Mutating a minibinder against an Alicyclobacillus peptidase A2 domain-containing protein

Target, a peptidase A2 domain-containing protein from Alicyclobacillus: MVQAVALVRGRVVDDVFQMTLHINGKPVHPVVLDTGAATLILNGEIARRLHLPNLGAIQVVGVGGAASAFRSKCDLKLGNRLFRDVPCVVIKRFSKQGLLGLKFFRDNQLGIMLNPRMQTLRVYRT

Starting minibinder: MAERKELRVEGVRVDVVYEPDDGDTRFAIAFRDGEDPFFFFMWSSRPLTDEELAELVRALMPDAE

A model of the two together, with the target as the first chain:
């Protein structure tokens, strides 16, 4: 039914899993695993450093109100698994470097298992 | 709206929460191995039967010797 395809080691800090991801071949840390509806979110500093293209301005609405953002794309390495041309959203003043949401996994037909004691995220093809 | 059910798989209580998610169903599955919690998330375009859920959980359990 499901097959393990990647293992990601990270840390659980205040009940939130955070990890290092390679985006366009460069490490980004911390990237927080989010159980909300987000896909991949990166901040403005990361977008400049990685030369992410601006593929259209958008507004995103969160707890603190609307924020200026733009759509972009990147290559994402999750564990040893490479995903090419991954859609993402750049929120210029986002306080964390990155956030990887459950919508990313849904869009790629992936399941995930969080093991808080071992501090791992196992990724499955579903 | 989220729906909840409980299963027993290999003597372990398994909690399942599922809800519609844009044409799919999202499954959030929680179980314990001793005191160690495990949380699994996946999506399916069709409902899974209790037997299919039990088989999924069996494949996810760490003690598959």
């Amino acid at each position: 039914m499901v097959q393990a395809v990647a293992l990601v080691r990270g840390r659980v800090v205040d009940d939130v899993f955070q990890m290092t991801l390679h985006i366009n071949g460069k490490p980004v840390h911390p990237v927080v695993l989010d159980t909300g509806a987000a896909t991949l979110i990166l901040n403005g500093e990361i977008a400049r450093r990685l030369h992410l293209p601006n593929l259209g301005a958008i507004q995103v609405v969160g707890v603190g109100g609307a924020a200026s953002a733009f759509r972009s794309k990147c290559d994402l390495k999750l564990g040893n698994r490479l995903f090419r041309d991954v859609p993402c959203v750049v929120i210029k003043r986002f306080s964390k470097q990155g956030l990887l949401g459950l919508k990313f996994f849904r869009d790629n037909q992936l399941g995930i298992m969080l093991n808080p004691r071992m501090q791992t995220l196992r990724v499955y093809r579903t | 709206m989220a729906e909840r059910k409980e299963l027993r798989v290999e003597g372990v209580r398994v909690d399942v929460v599922y809800e519609p998610d844009d044409g799919d169903t999202r499954f959030a599955i929680a179980f314990r191995d001793g005191e160690d919690p495990f949380f699994f998330f996946m999506w399916s375009s069709r409902p899974l039967t209790d037997e299919e859920l039990a088989e999924l959980v069996r494949a996810l359990m760490p003690d598959a010797e």

Binding was never measured; all structures and outcomes described here are computed predictions.

The first candidate, F39Y+E52K, left predicted binding unchanged. In the binder's fourth strand, Y39 kept the backbone hydrogen bond to target L114 and the contact with P116, so its added hydroxyl had no evident role. In the helix, K52 only grazed target M1, which E52 had rested against. The starting design remained the current lead.

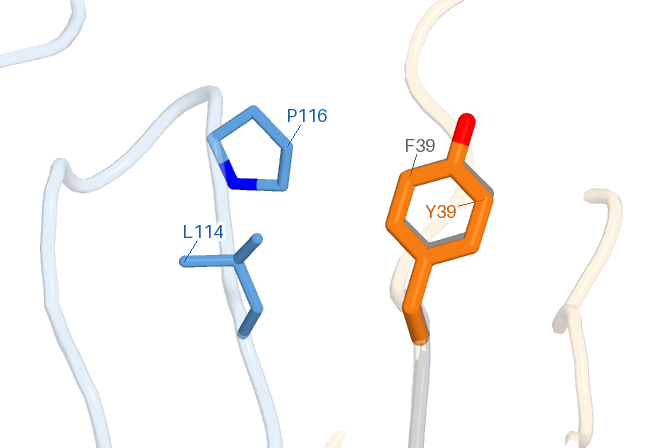
F39Y near target L114 and P116, with the old side chain in gray, the new one in orange and target residues in blue. In every panel, a dashed line is a polar contact in that particular model; the text goes by what most predictions agree on, which may be fewer bonds.

F40R+L56Y+L60N was predicted to bind far worse and could not be placed reliably on the target. F40, in the fourth strand, had covered target G111, I112, M113 and Y124. From the helix, L60 had shared M113 and Y124, while L56 met M1 and V2. Putting charged and polar groups against this largely hydrophobic patch was probably costly, although no single mutation could be blamed.

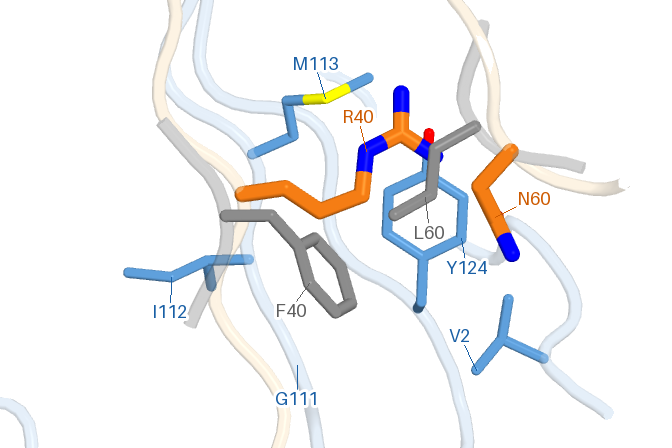
F40R and L60N, laid onto the earlier pose, near target V2, G111, I112, M113 and Y124.

D24L, in the third strand, ranked level with the current lead. Leucine still lay against target R106 but could not form aspartate's salt bridge, and binder D21 and D22 lost their backbone hydrogen bonds to that arginine. Nonpolar contact with its long side chain may have compensated. The mutation was not kept.

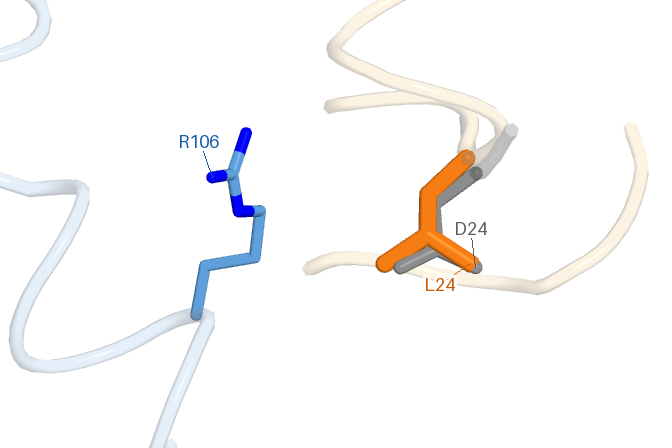
D24L beside target R106.

With F39Y+F41W, predicted affinity rose. Both residues kept their backbone hydrogen bonds, Y39 to target L114 and W41 to I112, which paired the fourth strand with the target's strand. Whereas F41 had leaned only on I112, the larger tryptophan also reached T35, L102 and L114. Since F39Y had appeared earlier without benefit, fuller coverage of this mostly nonpolar surface by W41 was the likelier cause. This candidate became the current lead.

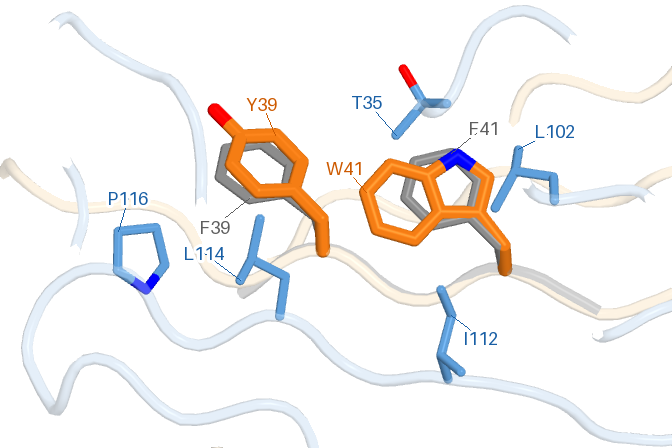
F41W and F39Y with target T35, L102, I112, L114 and P116.

F31Y+F40H+A64P was expected to hurt greatly, and no dependable binding arrangement emerged. F31 in the third strand, F40 in the fourth and A64 in the terminal loop had all touched target M113. The mutations made both rings more polar and constrained the loop's backbone. A polar replacement for F40 had again accompanied failure, though again alongside other changes.

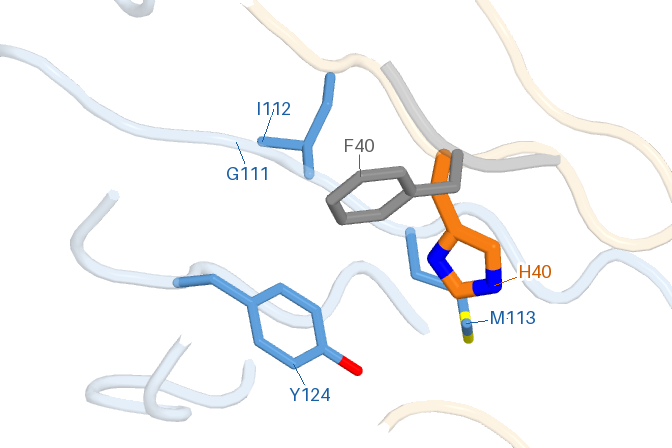
F40H, laid onto the earlier pose, near target G111, I112, M113 and Y124.

A64V improved predicted binding and was carried forward. Like alanine, valine sat against target M113, and its branched side chain plausibly offered the methionine more hydrophobic surface. There were changes farther away too: binder D33 gained a salt bridge with target R117, and D36 and F38 met P116, while Y39 lost contact with P116 and W41 with L114. The benefit therefore may not have been purely local.

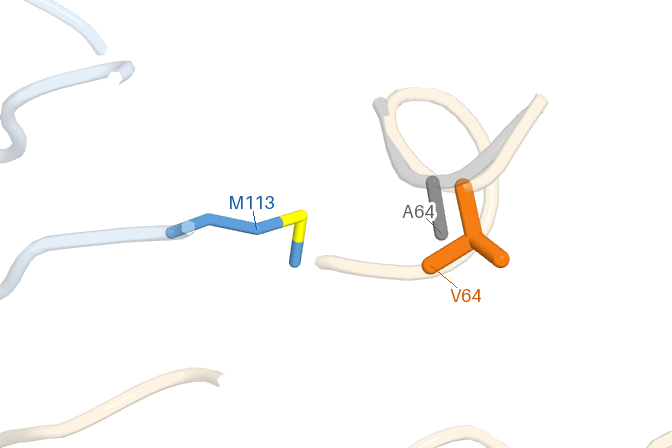
A64V beside target M113.

Predicted affinity fell sharply with E52D+E55I, both in the helix. D52 skimmed target M1 much as E52 had, and I55 brushed it from a position that had lacked a consistent contact. The D33, D36 and F38 interactions that came with A64V disappeared, while Y39 regained P116. The faint local contacts did not explain so large a drop, although aspartate generally suits a helix less well than glutamate.

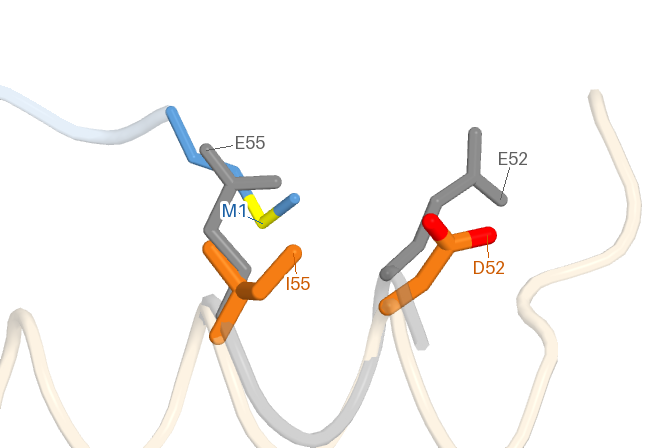
E52D and E55I near target M1.

F31L+Y39F ranked far below the current lead. The smaller L31 no longer held against target M113, whereas F39 kept the backbone bond to L114 and touched P116. Binder D33 also lost its interactions with target R117. Phenylalanine had served at position 39 before, so suspicion fell mainly on the loss of the ring at 31, which may have supported the binder's own core as well.

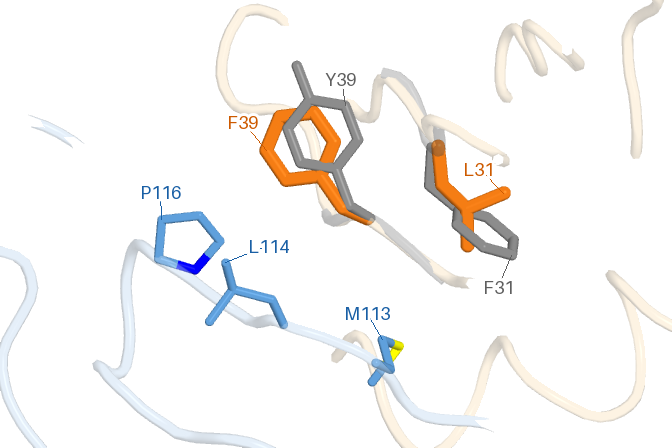
Y39F and F31L with target M113, L114 and P116.

P37D+M42F+W43F, all in the fourth strand, was predicted to bind better and became the current lead. D37 lightly touched target L114, N115 and P116, where proline had grazed only P116. F42 brushed G111 and T126, loosening methionine's contact with the latter, and F43 kept L102 and R106 but gave up F105. Elsewhere, binder R26 gained a hydrogen bond to the backbone of target T35, and D36 met N115 and took over from D33 in the salt bridge with R117. F31 lost its contact with M113. The mutated residues gained little directly, so the strand may simply have settled better, with no one mutation earning the credit.

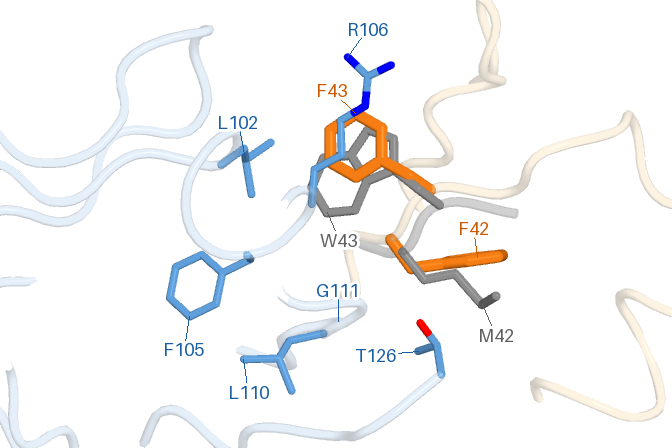
W43F and M42F near target L102, F105, R106, G111 and T126.

A59K made no appreciable difference to predicted affinity and was set aside. Alanine at this helix position had just reached target V2, and the longer lysine skimmed both M1 and V2. A flexible, charged side chain on the rim of the interface probably had little to gain or disturb.

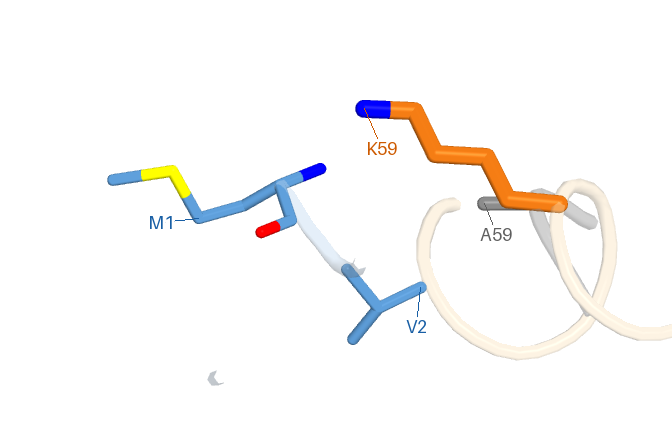
A59K near target M1 and V2.

D24L, now made on the current lead, left predicted binding where it was. As before, leucine stayed against target R106, while its position's salt bridge and the backbone hydrogen bonds from binder D21 and D22 were lost. That salt bridge thus appeared replaceable in both backgrounds.

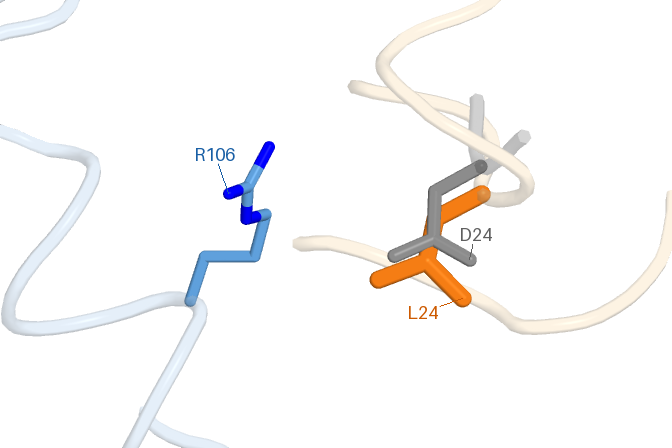
D24L next to target R106.

F38Q greatly reduced predicted binding, leaving no trustworthy model of the complex. F38, in the fourth strand, had lain across target M113 and N115. Glutamine can form hydrogen bonds but lacks a broad hydrophobic face to set against methionine. Because this mutation came alone, it was direct evidence that the modelled interface relied on the side chain here.

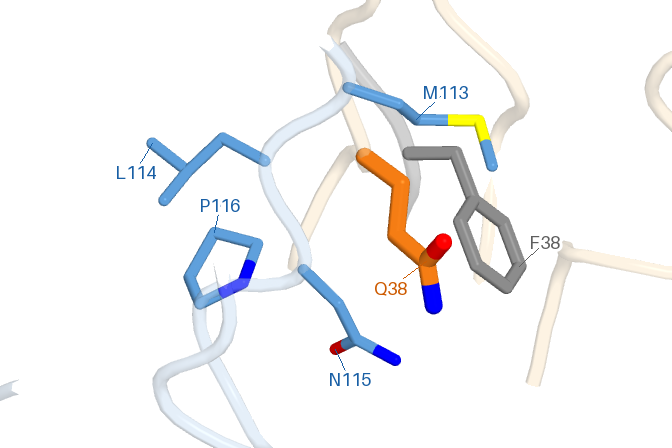
F38Q, laid onto the earlier pose, near target M113, L114, N115 and P116.

E35R+M61Q, both in loops, was expected to hurt badly. E35 had been just within reach of target R117, but R35 made no lasting contact, and neither residue at position 61 made one. The binder shifted: W41 now formed a backbone bond with target L114, F40 met N115, and D21 and D22 lost their backbone bonds to R106. Repulsion between binder R35 and target R117, or loss of internal support from M61, might have caused this slide along the strand.

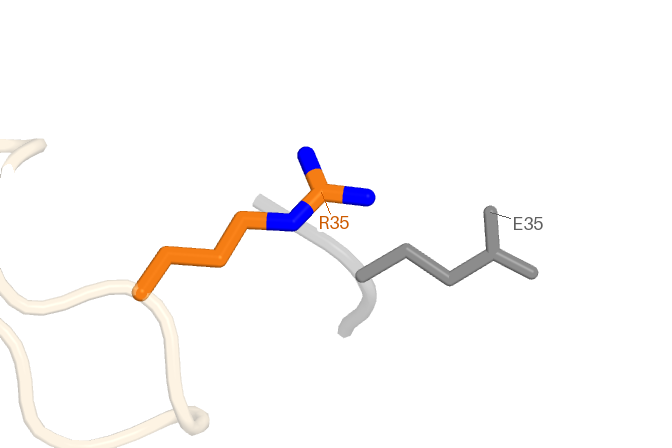
E35R, with the old binder laid onto the new pose and no target residue close enough to be drawn.

D24L+F38Y ranked about equal to the current lead, which stayed in place. L24 again touched target R106 without a salt bridge, and the backbone bonds from binder D21 and D22 were again lost. Y38 preserved the contacts with target M113 and N115, and binder D36 added a hydrogen bond to N115. Unlike glutamine, tyrosine retained an aromatic ring, which probably explained why it was tolerated.

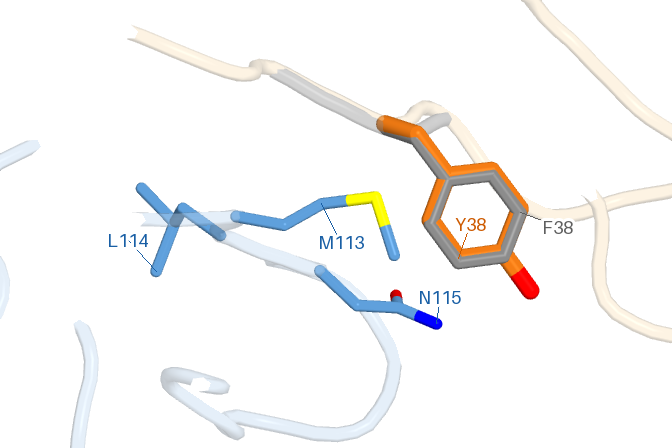
F38Y with target M113, L114 and N115.

D22Y+R26L+D63W brought a large fall in predicted affinity. In its loop, Y22 exchanged aspartate's salt bridge and backbone bond with target R106 for a hydrogen bond to the backbone of T35. L26, in the third strand, kept L102 but lost arginine's bond to T35. In the terminal loop, W63 grazed target R117, whereas D63 had grazed R122. The binder moved, and its D21 and D24 also lost contacts with R106. Removing several charged groups may have left it poorly anchored, but their effects could not be separated.

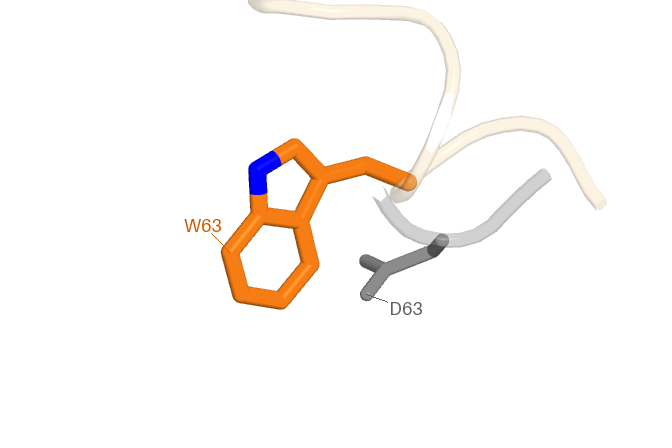
D63W, with the old binder laid onto the new pose and no target residue near enough to show.

Predicted binding held steady with D21W+F40I, and the candidate was not adopted. In the second strand, W21 traded aspartate's polar bonds with target R106 for contact with A37, K103 and R106. I40 retained only M113 from the patch that phenylalanine had covered. A gain at one site may have offset a loss at the other. Compared with the candidates carrying arginine or histidine, the result suggested that position 40 needed hydrophobicity more than a ring.

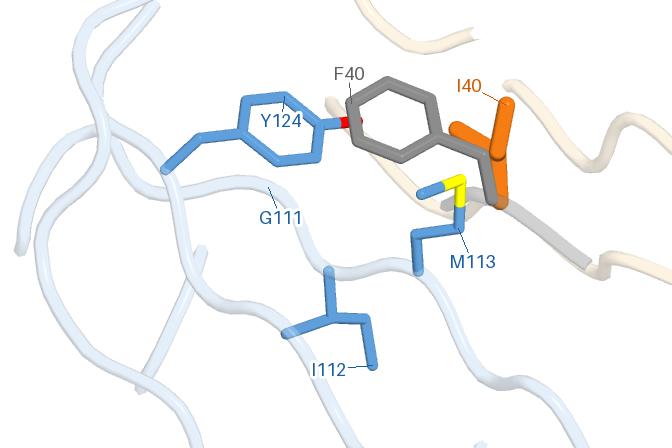
F40I near target G111, I112, M113 and Y124.

F38Y alone ranked neither higher nor lower than the current lead. Tyrosine lay on target M113 and N115 as phenylalanine had, and the hydrogen bond from binder D36 to N115 reappeared without a predicted benefit. The ring seemed to be what mattered, with or without a hydroxyl, and F38 was retained.

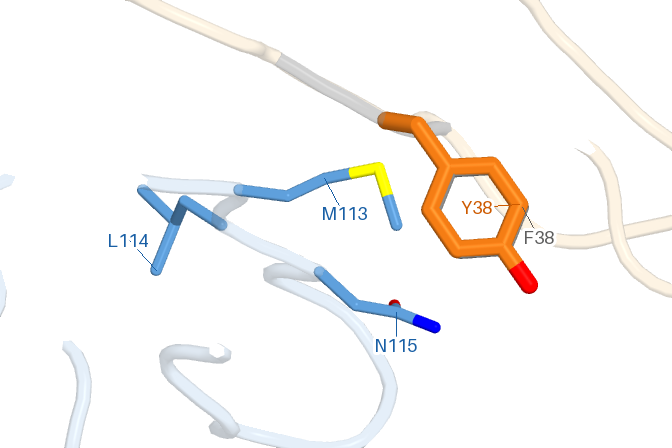
F38Y beside target M113, L114 and N115.

The best design overall combined P37D+F39Y+F41W+M42F+W43F+A64V. It had a confidently modelled interface and was predicted to bind far better than the starting minibinder.

Final sequence: MAERKELRVEGVRVDVVYEPDDGDTRFAIAFRDGEDDFYFWFFSSRPLTDEELAELVRALMPDVE

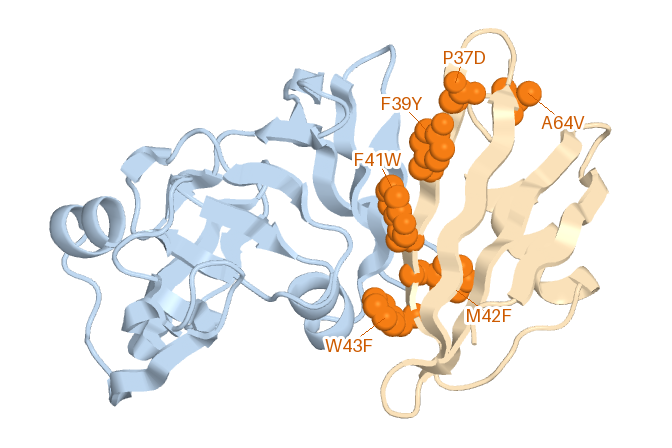
The final complex, with the target in pale blue, the binder in pale orange and side chains that differ from the start as orange spheres.

Against this target, the predictions favored a binder strand paired through the backbones of positions 39 and 41 with target L114 and I112, and lined with hydrophobic side chains. They favored phenylalanine or tyrosine at 38 over target M113 and N115, a nonpolar residue at 40 facing M113, and probably tryptophan at 41 to reach T35 and L102. Valine was preferred to alanine at 64. The best design also kept F31, set F43 against target L102 and R106, and used L56 to cover M1 and V2 and L60 to cover M113 and Y124.

Around that core, the favored design placed D21, D22 and D24 at target R106, D36 at R117, and R26 at the backbone of T35, although D21 and D24 each proved replaceable in the models. The predictions argued most clearly against trading the ring at 38 for glutamine. With less certainty, since the mutations came in groups, they also discouraged polar residues at 40 and 60, a smaller side chain at 31, a positive charge near target R117, and the removal of several charged anchors at once.